# Side-chain substitutions in a nanobody against a GreA/GreB N-terminal domain protein

The target was a transcription elongation factor GreA/GreB N-terminal domain-containing protein from Candidatus Amesbacteria.

Target sequence: MKISQLEEKLAELRGQLQRLETEEAEKIRRKRMLADMGDDFRENEGAKMVMEDHNLLHMRIFKLKKEIYEIKKALAAARGYNP

Starting nanobody sequence: QVQLVESGGGLVQPGGSLRLSCAASGSIIDIFDMGWYRQAPGKQRELVAHISDRGTTNYADSVKGRFTISRDNAKNTVYLQMNSLKPEDTAVYYCNEIPFEVIYTGSLPGATPDSWGQGTQVTVSS

Structure prediction before any mutation:
Amino acid sequence: MKISQLEEKLAELRGQLQRLETEEAEKIRRKRMLADMGDDFRENEGAKMVMEDHNLLHMRIFKLKKEIYEIKKALAAARGYNP
Amino acid sequence: QVQLVESGGGLVQPGGSLRLSCAASGSIIDIFDMGWYRQAPGKQRELVAHISDRGTTNYADSVKGRFTISRDNAKNTVYLQMNSLKPEDTAVYYCNEIPFEVIYTGSLPGATPDSWGQGTQVTVSS
């Protein structure tokens, strides 16, 4: 992959990460709202669904961060940094 | 083959200041999280300062308020400004990119880079 292609890919993935991190922040806010309400129906089902959904998003963010790191290593190598 | 070159160390009095520099062989300072590590005699190498690719900084508790990490992308160089130096800051200082495992977990130290420069000696003694 050429340097310019790697730079474009890195920028694309960083944009995707920013969108997912914004989504994560919104889910944290929603989780706090549910905890403040104290509704035992929501505590049993709604809170469980929110926790499971947040865990899936966290995993997607992890995988994306790992992909970004691999692209950074490839870009570094193409730029002459090969430790 | 050496990929990172540390410089700027020396002998200083307690309370003194030093500025360390880290020059990279490739144009990598703008894409990696970068860090300064130190290793005192008989001790493990520890990460003391971290600058993210977005410019966010983090420091070990032992150096907060005294050390400042920065970078100059145009010069492909990372700096460590060290103020209010103490005898316990005596060590060989190394720069390196931060491994993914450290970035993700935030742990110090976790995984360590495989390759290191020679480092630069900082000695704080009266």
């Amino acid at each position: 992959m050429k340097i310019s292609q790697l730079e474009e890919k890195l920028a694309e993935l960083r944009g995707q990460l920013q969108r997912l991190e914004t989504e994560e922040a919104e889910k944290i806010r929603r989780k706090r709202m549910l905890a403040d309400m104290g509704d035992d129906f929501r505590e049993n089902e709604g809170a469980k669904m929110v926790m499971e959904d947040h865990n899936l998003l966290h995993m997607r963010i992890f995988k994306l961060k790992k992909e970004i790191y691999e692209i950074k290593k490839a870009l570094a190598a193409a730029r002459g940094y090969n430790p | 083959q050496v990929q990172l070159v540390e410089s700027g160390g020396g002998l200083v009095q307690p309370g003194g200041s030093l500025r360390l520099s880290c020059a990279a062989s490739g144009s990598i300072i703008d894409i990696f999280d970068m860090g300064w590590y130190r290793q005192a005699p008989g001790k493990q190498r520890e990460l003391v300062a971290h600058i993210s690719d977005r410019g966010t900084t983090n420091y070990a508790d032992s150096v907060k308020g005294r050390f400042t990490i920065s970078r100059d992308n145009a010069k492909n160089t990372v700096y460590l400004q060290m103020n209010s130096l103490k005898p316990e800051d005596t060590a060989v200082y190394y720069c390196n990119e931060i491994p993914f495992e450290v970035i993700y977990t935030g742990s110090l130290p976790g995984a360590t880079p495989d390759s290191w420069g020679q480092g630069t000696q900082v000695t704080v003694s009266s």

The site was a helical surface rich in basic and aromatic residues, together with the target's C-terminal loop. In CDR1, binder D30 formed a salt bridge with target R79, while I28, I31 and F32 lay around target A76. CDR2 residue D53 paired with target R14 and K72, and CDR3 residues F100 and Y104 met target F62. Binder Q3, L4 and E97 contacted Y81 in the target loop.

Residues are numbered sequentially along each chain, not by an antibody scheme, and all substitutions are in the binder. Every structure and outcome here was computed, not measured. Each variant was built on and compared with the current lead, initially the starting design.

## D30W and I31Q

The predicted verdict on D30W with I31Q was greatly reduced binding. D30 had paired with target R79, and I31 had rested against target L75 and A76. Losing a charge and a nonpolar side chain could each have hurt, but the variant had no reliable pose to show how.

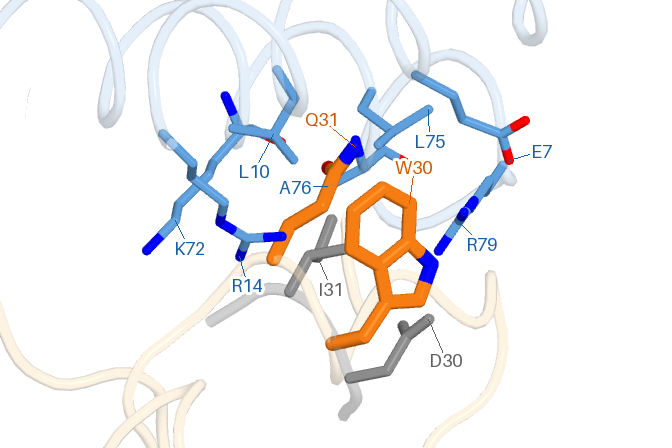
D30W and I31Q laid onto the earlier pose near target K72, L75, A76 and R79, with old side chains gray, new ones orange and target residues blue. Here and below, any dashes link polar atoms that lie close in one sampled model; a bond that most other predictions lack is treated as absent in the text.

## I31V, D53I and E97D

Calculations indicated that I31V, D53I and E97D strongly disfavored complex formation. No dependable pose emerged. Isoleucine could not replace D53's salt bridges to target R14 and K72, and the shorter side chains at 31 and 97 may have fallen short of target L75 and Y81, respectively.

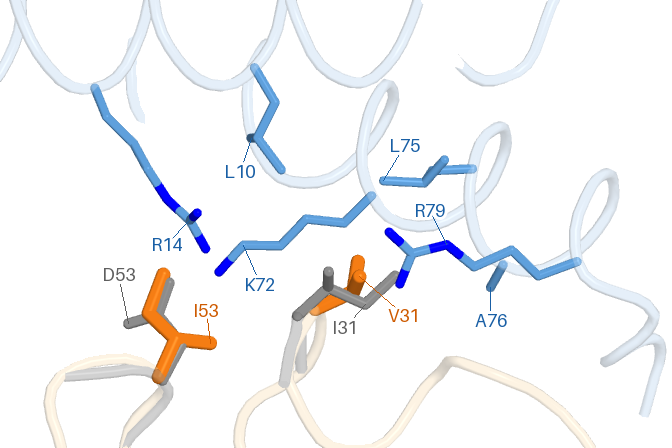
I31V and D53I laid onto the earlier pose near target R14, K72, L75 and A76.

## D53W and N96Y

With D53W and N96Y, the predicted binding outlook was strongly negative, and the pose was uncertain. N96 had only grazed target Y81. Losing the acid between target R14 and K72 was a plausible cause, although the added bulk at 96 could not be excluded.

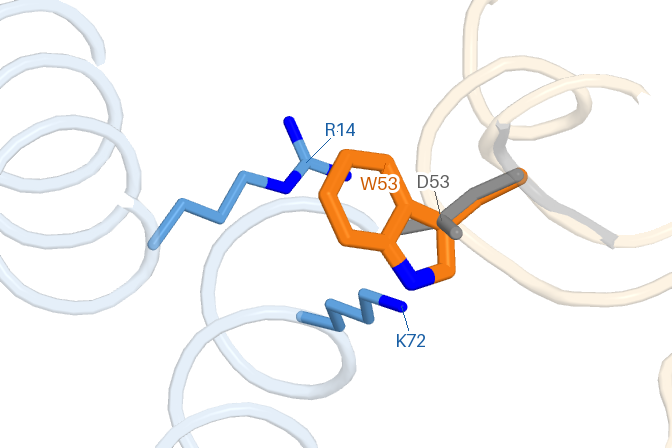
D53W laid onto the earlier pose beside target R14 and K72.

## D30N, F100W and Y104F

The computed verdict on D30N, F100W and Y104F was much weaker binding. Asparagine removed the charge facing target R79, tryptophan enlarged a ring lying against target F62, K65, K66 and Y69, and Y104, beside target F62, lost its hydroxyl. Without a trustworthy pose, these effects could not be separated.

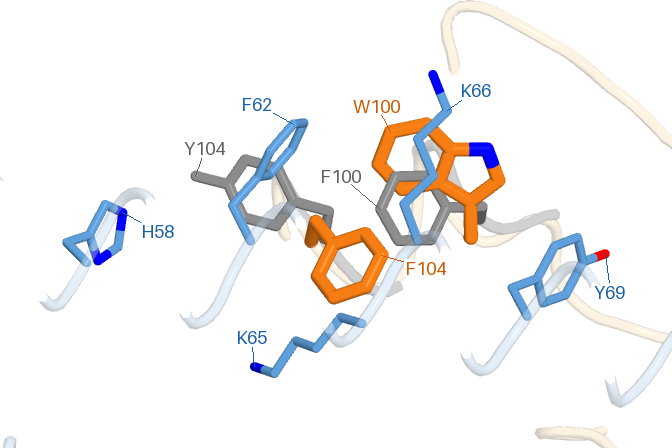
F100W and Y104F with target H58, F62, K65, K66 and Y69.

## I98V and P99S

Modelling indicated that I98V with P99S disfavored binding. Both original residues had brushed target Y69; S99 still did, but V98 made no consistent contact. Binder Q3 lost its hold on target Y81 and N82, despite new contacts from V2 and I31. Replacing the rigid proline may have loosened CDR3.

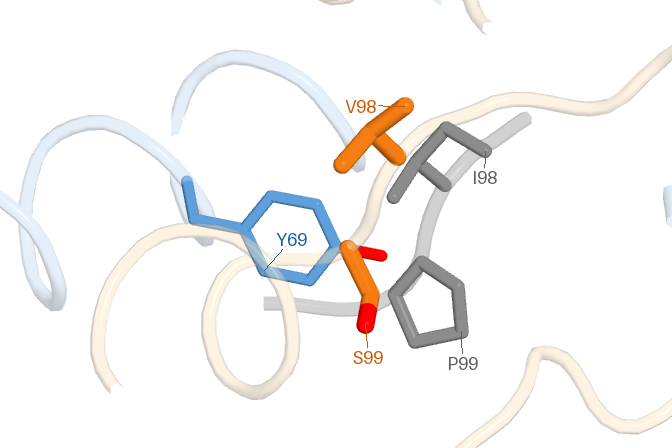
P99S and I98V beside target Y69.

## G26K, I28V and D30L

For G26K, I28V and D30L, the computed outlook was very unfavorable, with no reliable pose. The variant put a positive charge near target R79, removed that arginine's acidic partner and trimmed a side chain touching target A76 and Y81. Charge repulsion was one possible explanation.

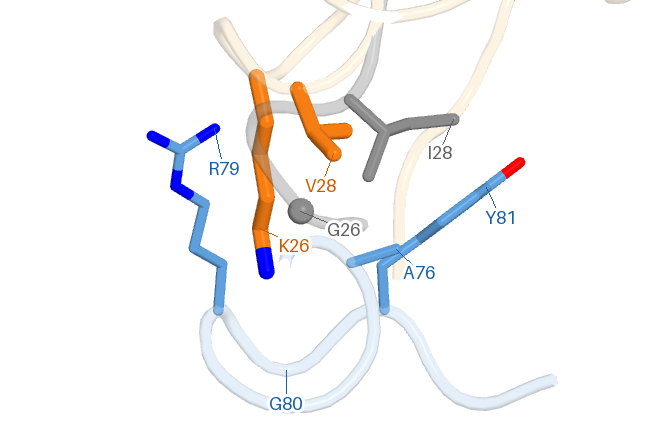
I28V and G26K near target A76, R79, G80 and Y81.

## I98L and Y104F

The predicted verdict on I98L with Y104F was essentially unchanged binding. L98 skimmed target Y69 as isoleucine had, while F104 reached beyond target F62 to H58 and K65. Binder I103 gained contact with target Y69, but F32 lost it, and S115 left target P83. These changes may have cancelled, and neither substitution was kept.

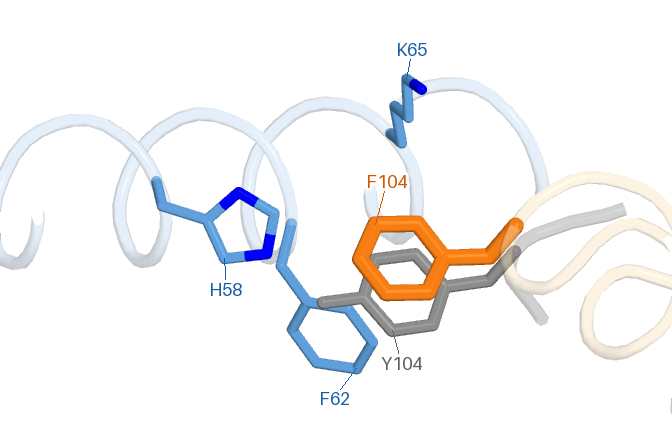
Y104F with target H58, F62 and K65.

## F32L, N96D and F100L

Calculations indicated that F32L, N96D and F100L disfavored the complex, whose pose became uncertain. F32 had spanned target Y69, K72, K73, A76 and Y81, and F100 had covered the neighboring patch. Leucines probably covered less surface, though the new charge at 96, near target Y81, may also have mattered.

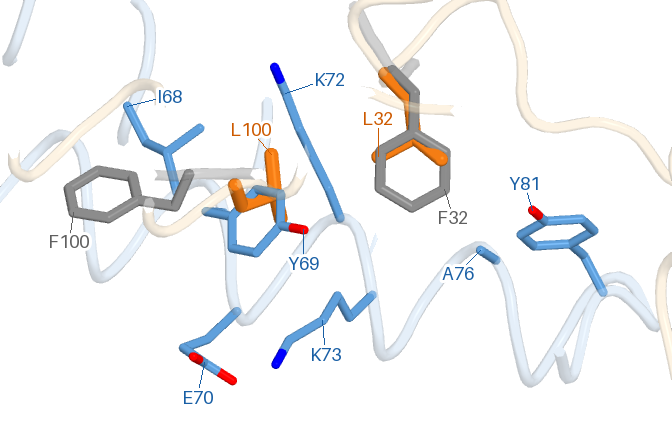
F100L and F32L laid onto the earlier pose near target Y69, K72, K73, A76 and Y81.

## F32I and S115D

The modelled outlook for F32I with S115D was sharply negative, and no credible pose was found. Branched isoleucine may have been a poor replacement for the flat ring between target Y69 and A76. However, S115D also added a charge beside nonpolar target P83.

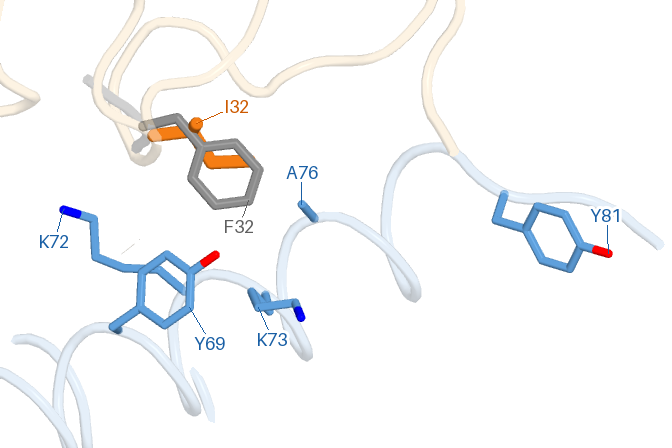
F32I with target Y69, K72, K73, A76 and Y81.

## I28Y, D53E and F100D

The predicted verdict on I28Y, D53E and F100D was improved binding. The pose shifted, and Y28 lay against target R79 and G80 instead of A76 and Y81. E53 preserved the salt bridges to target R14 and K72. D100 gave up target F62 and K66, kept K65 and Y69, and added a salt bridge to K72.

Binder E97 now hydrogen-bonded to target Y69, while Q3 left the target loop. A second acid plausibly suited this lysine-rich surface, but no substitution was tested alone. All three were carried into the new lead.

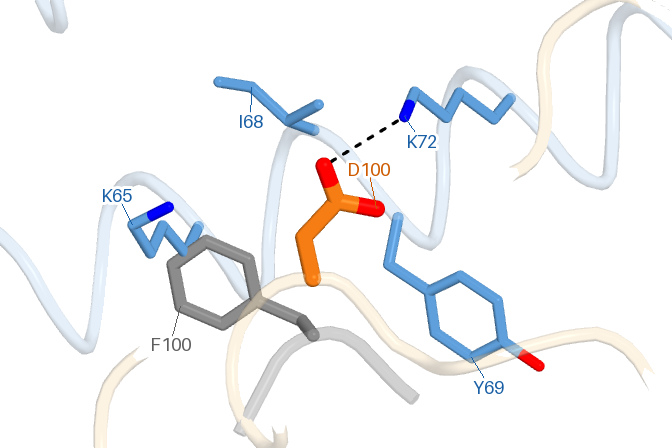
F100D with target K65, I68, Y69 and K72, the old binder laid onto the new pose.

## P99N and D100Q

Modelling indicated that P99N with D100Q disfavored complex formation. N99 still touched target Y69, but neutral Q100 lost the K72 salt bridge and retained only K65. Binder Y104 also left target F62. Y28 gained contacts with target Y81 and N82, apparently too little to compensate.

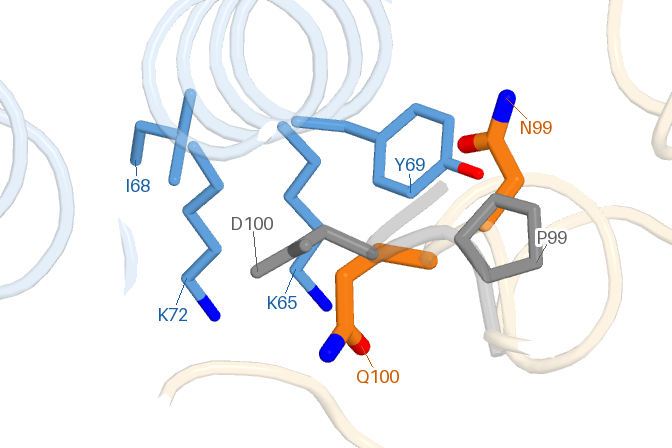
D100Q and P99N with target K65, I68, Y69 and K72.

## F32D and E101Q

With F32D and E101Q, the predicted outlook was far poorer, and the pose was unresolved. Aspartate at 32 lacked the ring that had rested on target Y69, A76 and two lysines, so nearby positive charge may not have been enough. E101Q also removed an acid beside target K66.

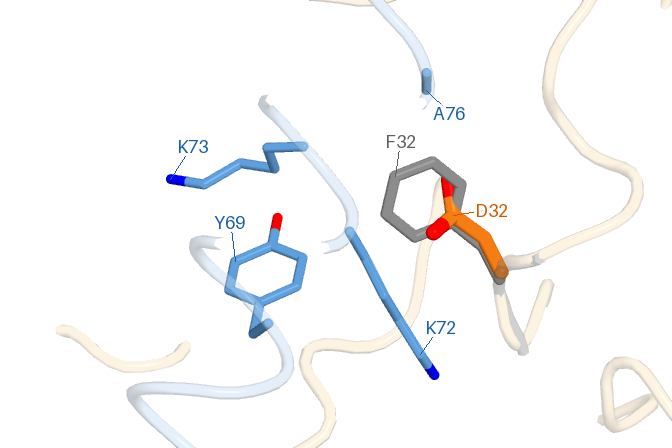
F32D laid onto the earlier pose near target Y69, K72, K73 and A76.

## S27M and T105S

The computed verdict on S27M with T105S was stronger binding. M27 traded serine's hydrogen bond to the backbone of target A76 for nonpolar contact with that residue, while S105 touched target F62 as threonine had. Binder S25 and Y28 gained target Y81, and Y28 hydrogen-bonded to the backbone of target N82. A closer fit against the loop may explain the gain. This variant became the current lead.

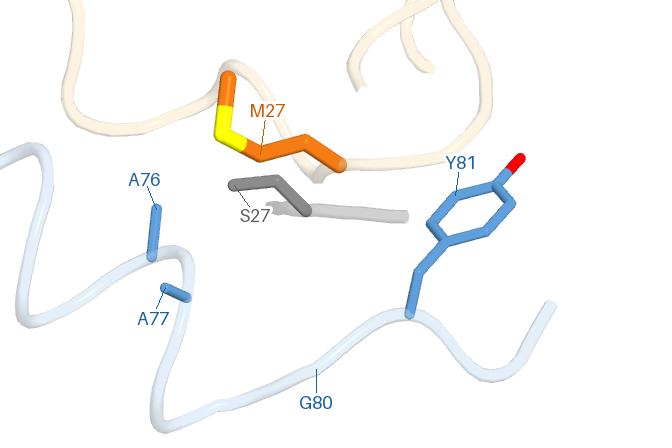
S27M with target A76, A77, G80 and Y81.

## G26N and I98V

Calculations indicated that G26N with I98V strongly disfavored binding and left no reliable pose. G26 had scarcely reached target Y81, and I98 had made no lasting contact, so direct contacts did not explain the loss.

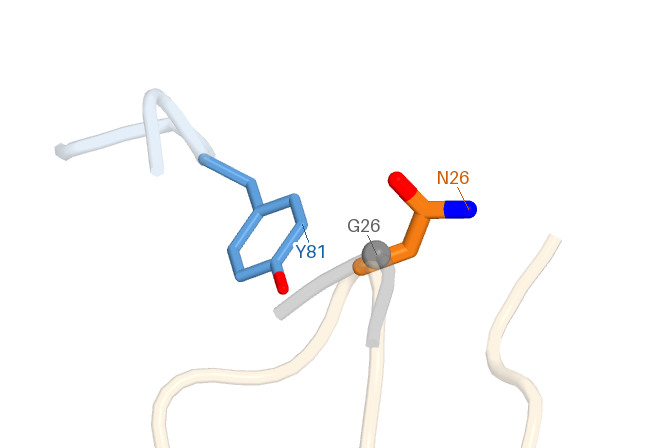
G26N laid onto the earlier pose beside target Y81.

## G26N and E97M

For G26N with E97M, the predicted outlook was about neutral. N26 remained at the edge of target Y81. M97 lost glutamate's hydrogen bond to target Y69 and only brushed the ring, and binder Y104 lost contact with target E24. G26N was thus tolerable in this pairing, but the lead was unchanged.

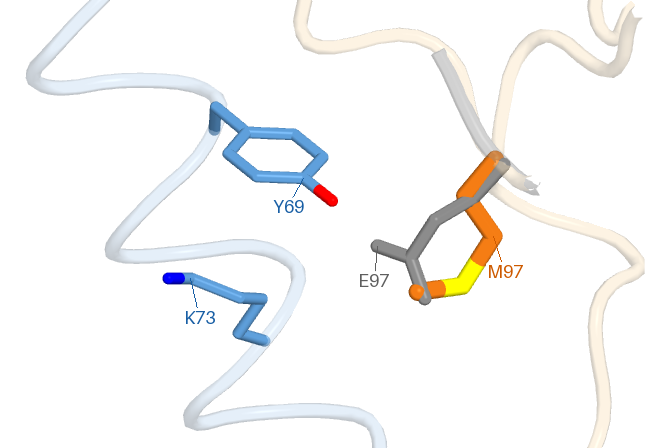
E97M with target Y69 and K73.

## M27W and P113Y

The modelled verdict on M27W with P113Y was much weaker binding, with no dependable pose. A rigid indole may have fitted against target A76 less readily than flexible methionine. Alternatively, replacing P113, which had only grazed target Y69, may have reshaped CDR3.

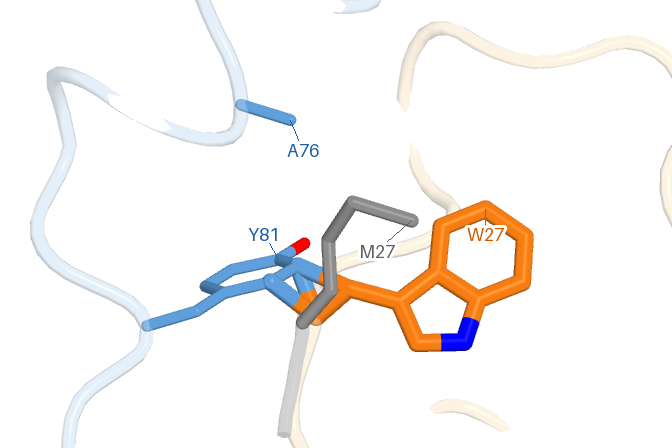
M27W with target A76 and Y81.

## D100W and E101I

Modelling indicated that D100W with E101I strongly disfavored the complex, leaving its pose uncertain. D100 had paired with target K72, and E101 had lain against target F62, K65 and K66. Two hydrophobic replacements probably left these lysines without nearby countercharges.

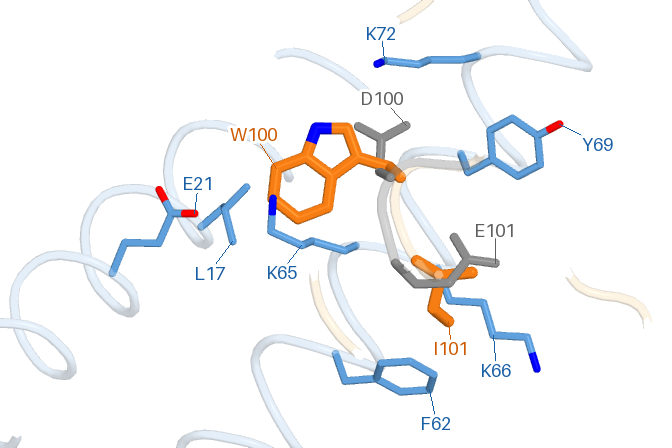
D100W and E101I laid onto the earlier pose near target F62, K65, K66, Y69 and K72.

## E97M and I98V

With E97M and I98V, the predicted binding outlook was positive. M97 lay against target Y69 without glutamate's hydrogen bond, V98 came into light contact with the same ring, and binder L108 gained target M59. Neither substitution had helped when paired with G26N, so their effects appeared to depend on context, perhaps through the shape of CDR3. Both were kept.

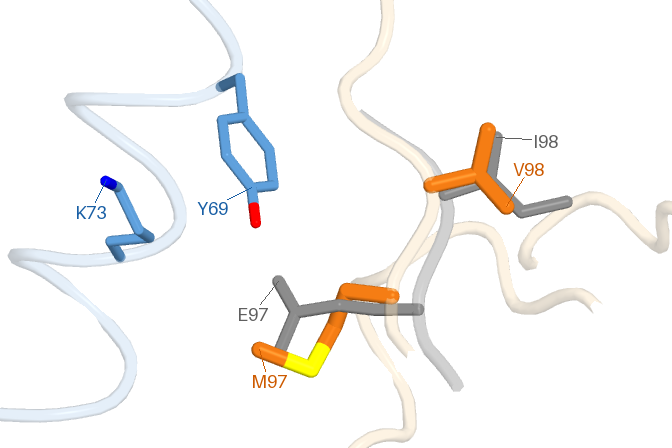
E97M and I98V with target Y69 and K73.

## What the predictions favor at this site

The best design carried S27M, I28Y, D53E, E97M, I98V, F100D and T105S. It had a confidently modelled interface and was predicted to bind far better than the starting nanobody.

Final sequence: QVQLVESGGGLVQPGGSLRLSCAASGMYIDIFDMGWYRQAPGKQRELVAHISERGTTNYADSVKGRFTISRDNAKNTVYLQMNSLKPEDTAVYYCNMVPDEVIYSGSLPGATPDSWGQGTQVTVSS

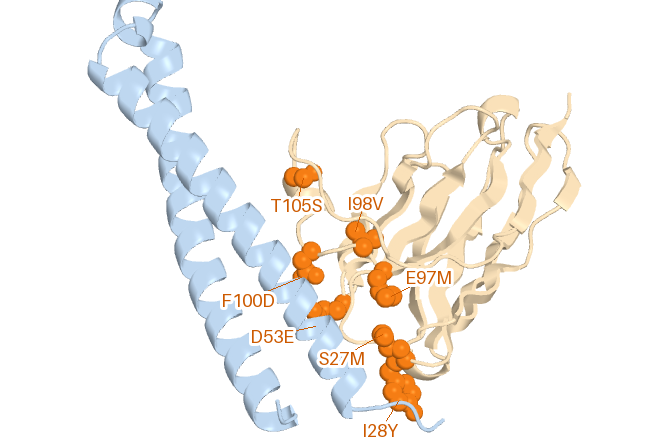
The whole final complex, with the target pale blue, the binder pale orange and side chains that differ from the start as orange spheres.

The predictions favored acids facing the target's basic residues: binder E53 against R14 and K72, D100 against K72, and E101 against K66. They also favored nonpolar contact along the helix, with binder I31 and aromatic F32 against K72, F32 and M27 over A76, and M97 and P99 on Y69. At one end, binder Y28 held target Y81 and the N82 backbone. At the other, binder Y104 hydrogen-bonded to target E24 and H58 and joined S105 and L108 around F62.

Because substitutions came in groups, the cautions are inferences. The predictions argued against removing the acids at binder positions 53, 100 and 101, replacing F32 or P99, or introducing tryptophan at 27, 30, 53 or 100. Every variant that replaced D30 also fared poorly, although its salt bridge was not among the final contacts. Overall, they favored a binder that matched the lysines and R14 with carboxylates while keeping the intervening aromatic surface covered.